# Designing a nanobody against ribosomal protein uL18

The target is large ribosomal subunit protein uL18: MLKKESRNELRKRKHARVRKKVFGTPERPRLCVFRSLKHIYAQIIDDTRGITLAAASTLSPEIRDRVGGKKNIEAARMVGQLIAEKAKERGITKVVFDRAGYKYHGRVAALADAAREGGLDF

The starting nanobody is: QWQLVESGGGLVQAGGSLRLSCTASGFTFSDRDMGWYRQTAGNEREWVAFIFSGGTTKYADSVKGRFTISRDNAKNTVYLQMNSLKPEDTAVYYCATRSVYGPTRLSWGQGTPVTVSS

All structures and binding outcomes here are computed predictions, not measurements.

## Trial 1: D31L+D33S+F52P

In the nanobody's CDR1 loop, Asp31 and Asp33 graze target Arg19, while Phe52 in CDR2 rests on target Lys21 and Val22. The variant ranks far lower than the starting design, which remains the current lead. No reliable binding pose emerges, perhaps because proline removes an aromatic surface and constrains CDR2.

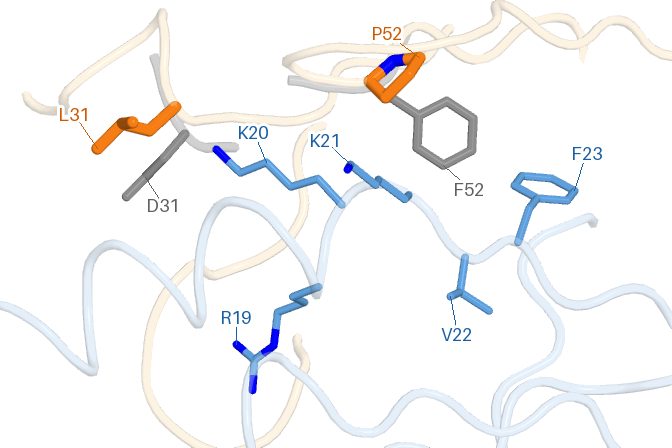
F52P and D31L, with old side chains gray, new ones orange and target residues Arg19 to Phe23 blue. Here and below, any dashes link polar atoms that lie close in one sampled model; a bond that most other predictions lack is treated as absent in the text.

## Trial 2: Y101F+G102N+T104D

In CDR3, Tyr101 and Gly102 brush target Phe34. Binder Thr104 lies against target Ile45 and hydrogen-bonds through its backbone to target Gln43. These mutations are expected to hurt. The nanobody shifts, its Phe101 replaces Pro103 against target Phe34, and its Asp104 keeps only glancing contacts. A carboxylate may be a poor neighbor for the nonpolar isoleucine.

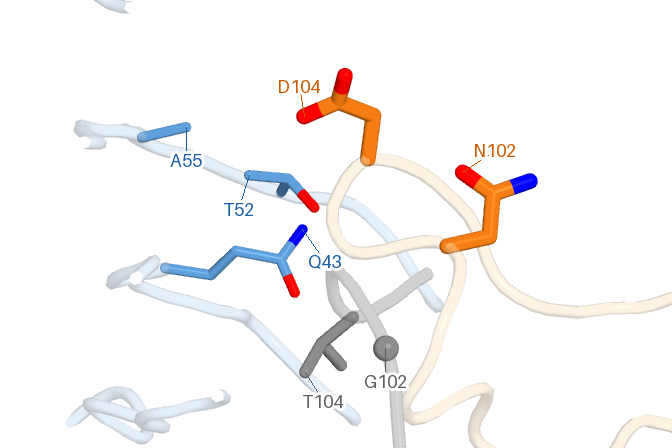
T104D and G102N with target Gln43, Thr52 and Ala55, the old binder overlaid on the new pose.

## Trial 3: F52W+T104Q+R105E

Binder Phe52 touches target Lys21 and Val22, Thr104 meets target Gln43 and Ile45, and Arg105 in CDR3 has no steady partner. The variant ranks higher and becomes the current lead.

Trp52 now covers target Lys21 and Phe23. Gln104 keeps threonine's contacts, reaches target Cys32 and hydrogen-bonds to target Arg30, while Glu105 bonds to target Thr52. Binder Arg98 loses its bond to the target Val22 backbone and its packing against Arg30. The larger ring and new hydrogen bonds plausibly outweigh that loss, though their shares cannot be separated.

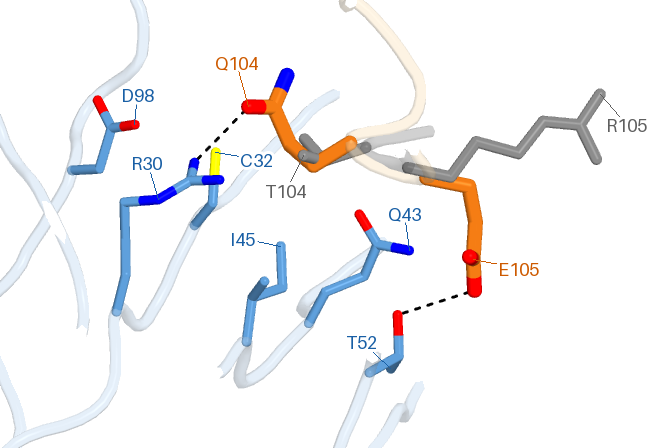
T104Q and R105E with target Arg30, Cys32, Gln43, Ile45 and Thr52.

## Trial 4: W52E+K58F+V100W

Binder Trp52 covers target Lys21 and Phe23, Lys58 in CDR2 shares that phenylalanine, and Val100 in CDR3 touches target Arg19. The result ranks far lower. It cannot be placed reliably on the target, possibly because glutamate is a poor substitute for a broad ring.

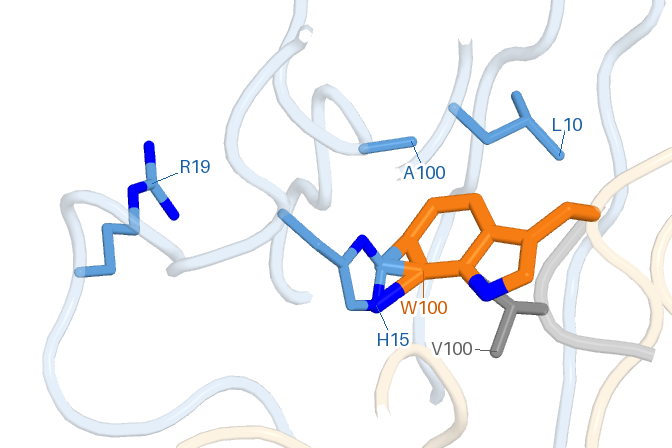
V100W with target Leu10, His15, Arg19 and Ala100.

## Trial 5: W52M+S53D+Y101F

Binder Trp52 lies on target Lys21 and Phe23, neighboring Ser53 grazes target Arg19, and Tyr101 touches target Gly101. The combination ranks lower. Met52 moves to target Arg19, Asp53 brushes target Ala16, and Phe101 meets target Arg11, Lys12 and His15. Even a new salt bridge from binder Asp31 to target Lys12 apparently cannot offset the lost packing.

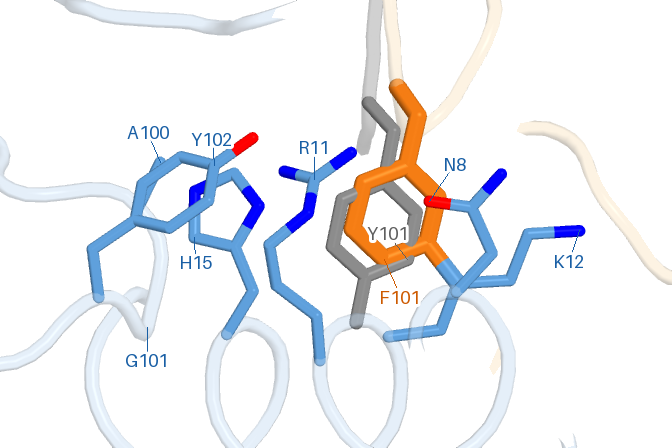
Y101F with target Arg11, Lys12, His15 and Gly101.

## Trial 6: Q104W+E105N+L106S

In CDR3, Gln104 bonds to target Arg30 and Gln43, Glu105 bonds to target Thr52, and Leu106 rests on target Gly50. Replacing all three is expected to hurt. In a shifted pose, Trp104 lies against target Ile45 and Gly50, but Asn105 and Ser106 find no steady partners. Bulk seems not to compensate for these hydrogen bonds.

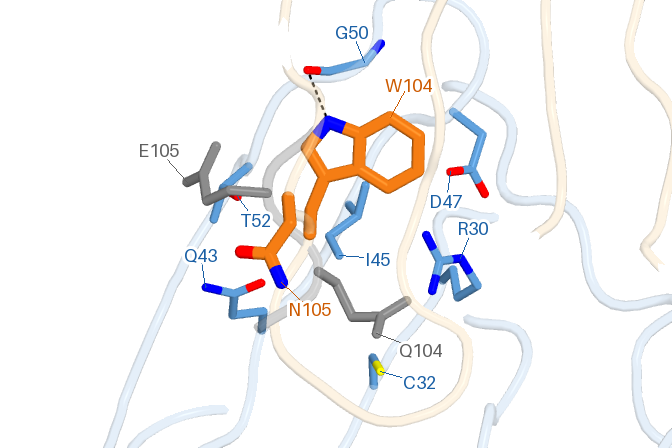
Q104W and E105N with target Arg30, Gln43, Ile45, Gly50 and Thr52.

## Trial 7: R98Q

Arg98 in CDR3 forms a salt bridge with target Asp47 but also sits near the like charge of target Arg30. Glutamine here ranks lower. It only skims both residues, suggesting that the bridge is worth more than relief from repulsion.

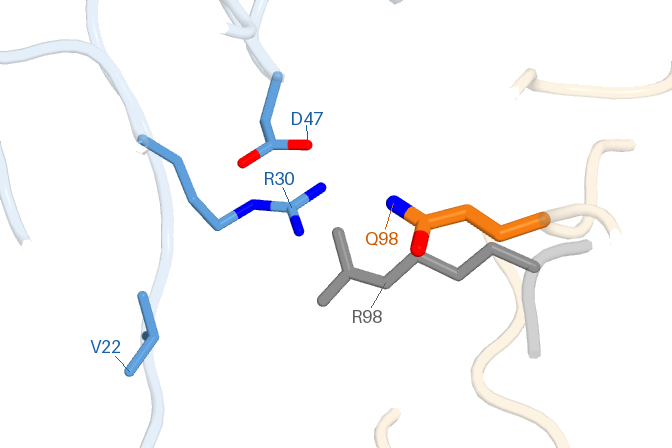
R98Q with target Val22, Arg30 and Asp47.

## Trial 8: R98S

The same arginine, paired with target Asp47, becomes a small polar serine. The mutation is expected to hurt. The pose shifts and binder Pro103 gains target Tyr41, but Ser98 merely grazes target Arg30. The missing salt bridge is again the likely cost.

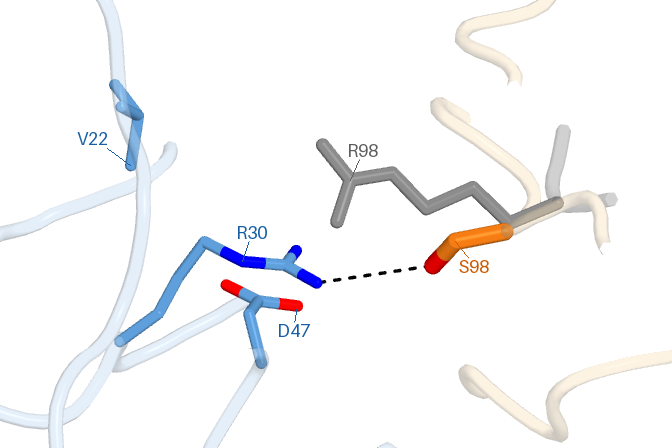
R98S with target Val22, Arg30 and Asp47.

## Trial 9: R98D+V100Y+P103W

Binder Arg98, Val100 and Pro103 contact target Asp47, Arg19 and Phe34, respectively. This variant ranks far lower. The nanobody moves, pairing Asp98 with target Arg19 and Tyr100 with target Lys12, while Trp103 has no stable contact. Binder Gln104 loses target Arg30 and Cys32, so the new interactions probably displace better ones.

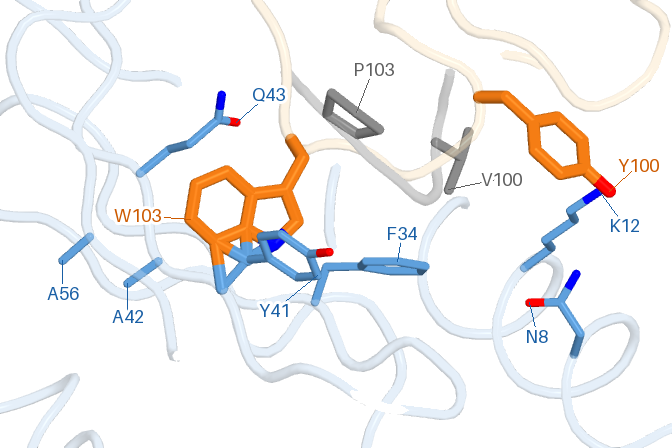
P103W and V100Y with target Lys12, Phe34, Tyr41 and Gln43.

## Trial 10: W52E+K58L+Q104T

Binder Trp52 and Lys58 share target Phe23, and Gln104 engages target Arg30, Cys32, Gln43 and Ile45. The mutations are expected to hurt badly. Leu58 keeps the phenylalanine contact, but Glu52 instead bonds to the target Val22 backbone, and Thr104 only rests against target Arg30. Reduced packing in both loops may be responsible.

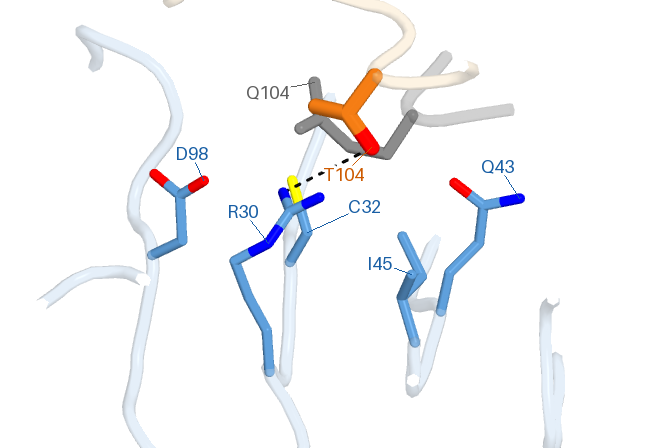
Q104T with target Arg30, Cys32, Gln43 and Ile45.

## Trial 11: W52L+G102A+Q104T

Binder Trp52 covers target Lys21 and Phe23, Gly102 skims target Phe34, and Gln104 bonds to target Arg30 and Gln43. The design ranks far below the current lead. With no dependable pose, contacts cannot explain the drop.

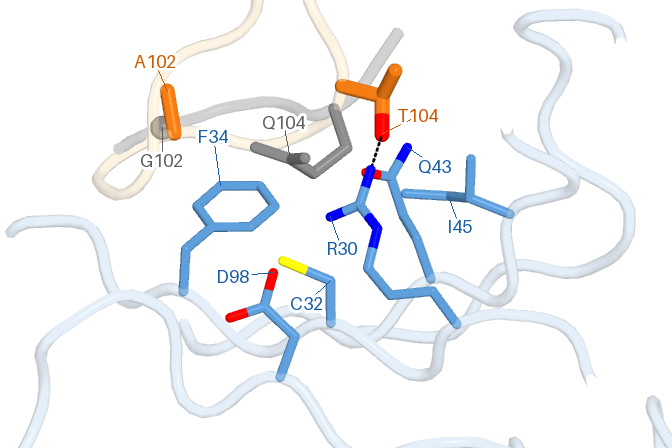
Q104T and G102A with target Arg30, Cys32, Phe34 and Gln43.

## Trial 12: R98I

A branched, nonpolar isoleucine replaces binder Arg98, the partner of target Asp47. It ranks far lower. Ile98 hardly reaches target Arg30 or Asp47, and besides losing the bridge, it probably suits these charged surroundings poorly.

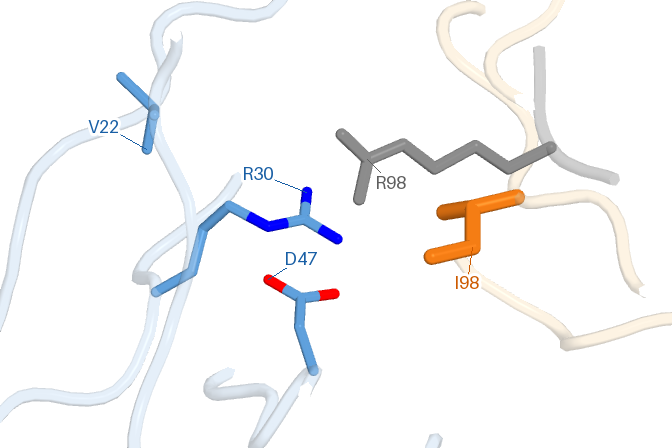
R98I with target Val22, Arg30 and Asp47.

## Trial 13: T56Q+K58L+P103L

Binder Thr56 and Lys58 in CDR2 touch target Lys21 and Phe23, respectively, and Pro103 touches target Phe34. The ranking is essentially unchanged, so the current lead stays. Although the pose shifts, all three replacements keep those partners, and Leu103 adds target Tyr41 and Gln43. Binder Tyr37 loses target Gly50, so gains and losses may cancel.

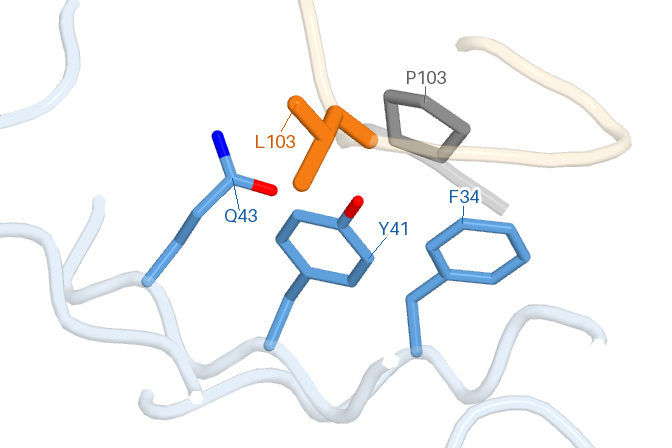
P103L with target Phe34, Tyr41 and Gln43.

## Trial 14: K58D

Binder Lys58 lies against target Phe23. Aspartate in its place is expected to hurt greatly. Asp58 leaves the ring for target Lys21. Since leucine retains the ring contact, the likely need here is hydrocarbon surface, of which aspartate offers little.

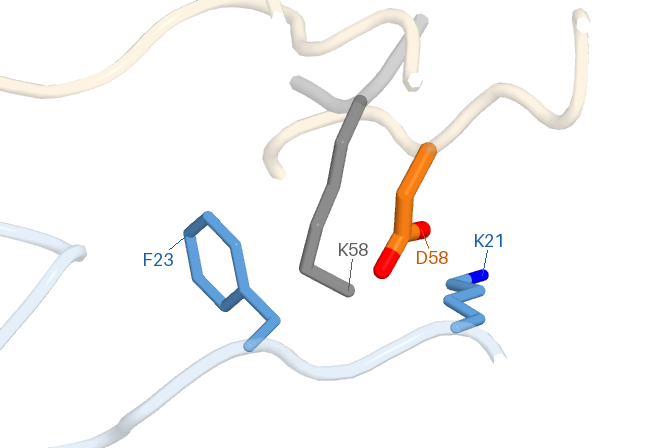
K58D with target Lys21 and Phe23.

## Trial 15: S99P

Ser99 in CDR3 has no steady contact with the target. Proline ranks higher, and this variant becomes the current lead. Pro99 has no partner either, so contacts do not explain the gain. Its ring may stiffen the loop in a useful shape.

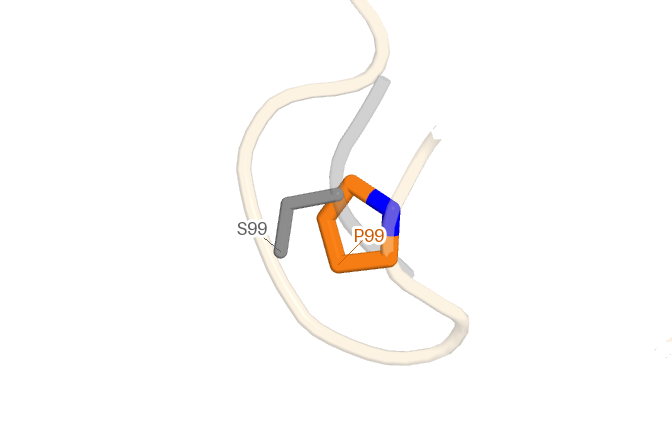
S99P, with no target residue close enough to draw.

## Trial 16: W52L+G102M+Q104T

Binder Trp52 still covers target Lys21 and Phe23, Gly102 brushes target Phe34, and Gln104 reaches target Arg30 and Cys32. The variant ranks far lower. No convincing pose forms, so methionine's effect cannot be traced.

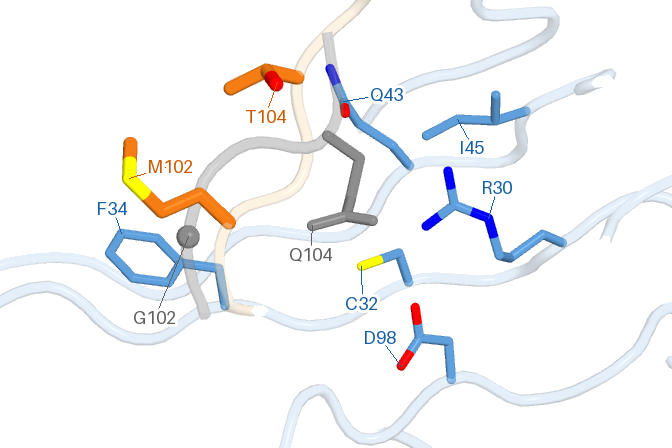
Q104T and G102M with target Arg30, Cys32, Phe34 and Gln43.

## Trial 17: W52L+G102S+Q104T

The same three binder residues change, with serine now replacing the glycine beside target Phe34. This set is also expected to hurt severely, and its pose is uncertain. Similar results with alanine, methionine and serine point toward the shared W52L+Q104T, although losing glycine could itself be costly.

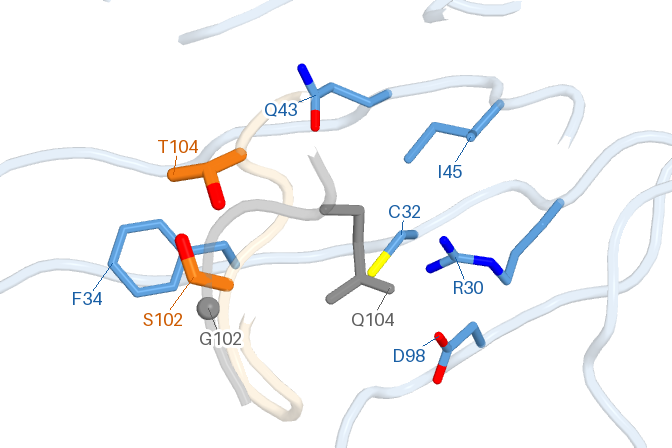
Q104T and G102S with target Arg30, Cys32, Phe34 and Gln43.

## Trial 18: T56S+Y101Q+E105D

In the current lead, Thr56 touches target Lys21, and Glu105 bonds to target Gln43. Binder Tyr101 bonds to the target Lys12 backbone and rests on target Ala100 and Gly101. The mutations are expected to help and are carried forward.

Ser56 keeps its partner, while Gln101 bonds to the target Ala100 backbone and lies against target Tyr102. Asp105 bonds to both target Gln43 and Thr52. The backbone of binder Thr57 gains a bond to target Lys21, though binder Phe50 loses target Phe23. The richer hydrogen bonding may explain the joint gain.

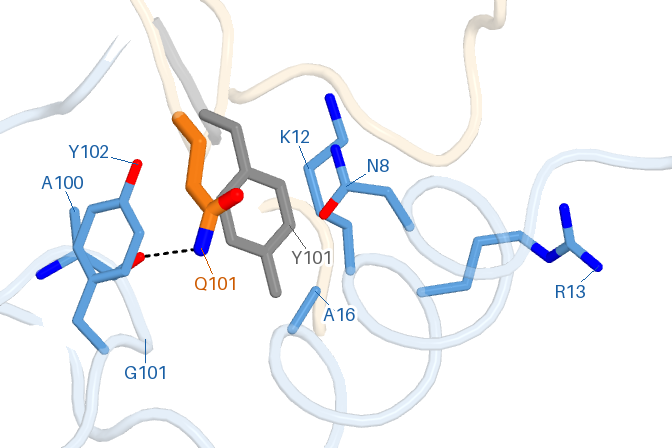
Y101Q with target Lys12, Ala100, Gly101 and Tyr102.

## Trial 19: Q101Y+Q104T+D105R

Three binder positions revert to their starting residues. Beforehand, Gln101 bonds to target Ala100, Gln104 to target Arg30 and Gln43, and Asp105 to target Gln43 and Thr52. The reversion ranks far lower. Tyr101 turns to target Lys12 and His15, Thr104 bonds only to target Gln43, and Arg105 has no steady partner. Thinning this polar network is the probable cause.

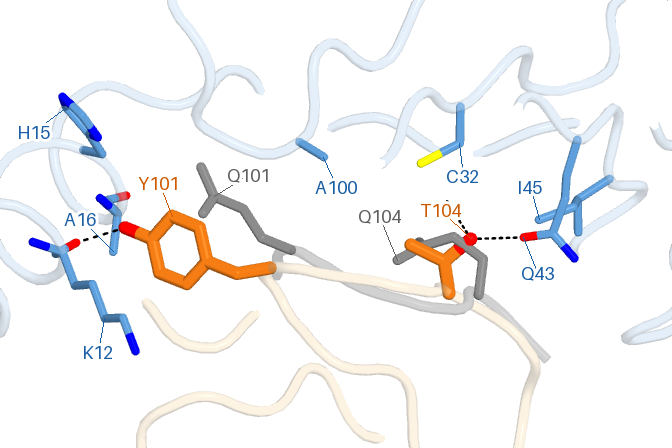
Q101Y and Q104T with target Lys12, His15, Gln43, Ile45 and Ala100.

## The final design: F52W+T56S+S99P+Y101Q+T104Q+R105D

The best design comes from trial 18. It ranks far higher than the start, and its interface is confidently predicted.

Its sequence is: QWQLVESGGGLVQAGGSLRLSCTASGFTFSDRDMGWYRQTAGNEREWVAFIWSGGSTKYADSVKGRFTISRDNAKNTVYLQMNSLKPEDTAVYYCATRPVQGPQDLSWGQGTPVTVSS

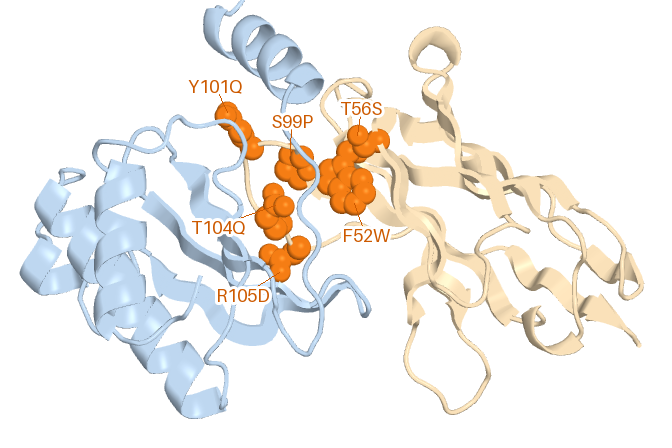
The final complex, with the target pale blue, the binder pale orange and mutated side chains as orange spheres.

## What uL18 wants from a binder

The predictions favor broad packing over target Lys21 and Phe23, supplied by tryptophan at binder position 52 and a side chain with ample hydrocarbon at 58. The framework residues Tyr37, Glu44 and Trp47, never varied, hold the target stretch from Asp47 to Gly50.

In CDR3, single mutations support Arg98, paired with target Asp47, and Pro99. Grouped mutations favor the hydrogen-bonding side chains of Gln101, Gln104 and Asp105, alongside nonpolar residues at 103 and 106 against target Phe34 and Gly50.

The predictions disfavor replacing binder Arg98 or placing aspartate at 58. Every variant that gives up binder Trp52, Gly102 or Gln104 also ranks lower, though none of those changes is tested alone.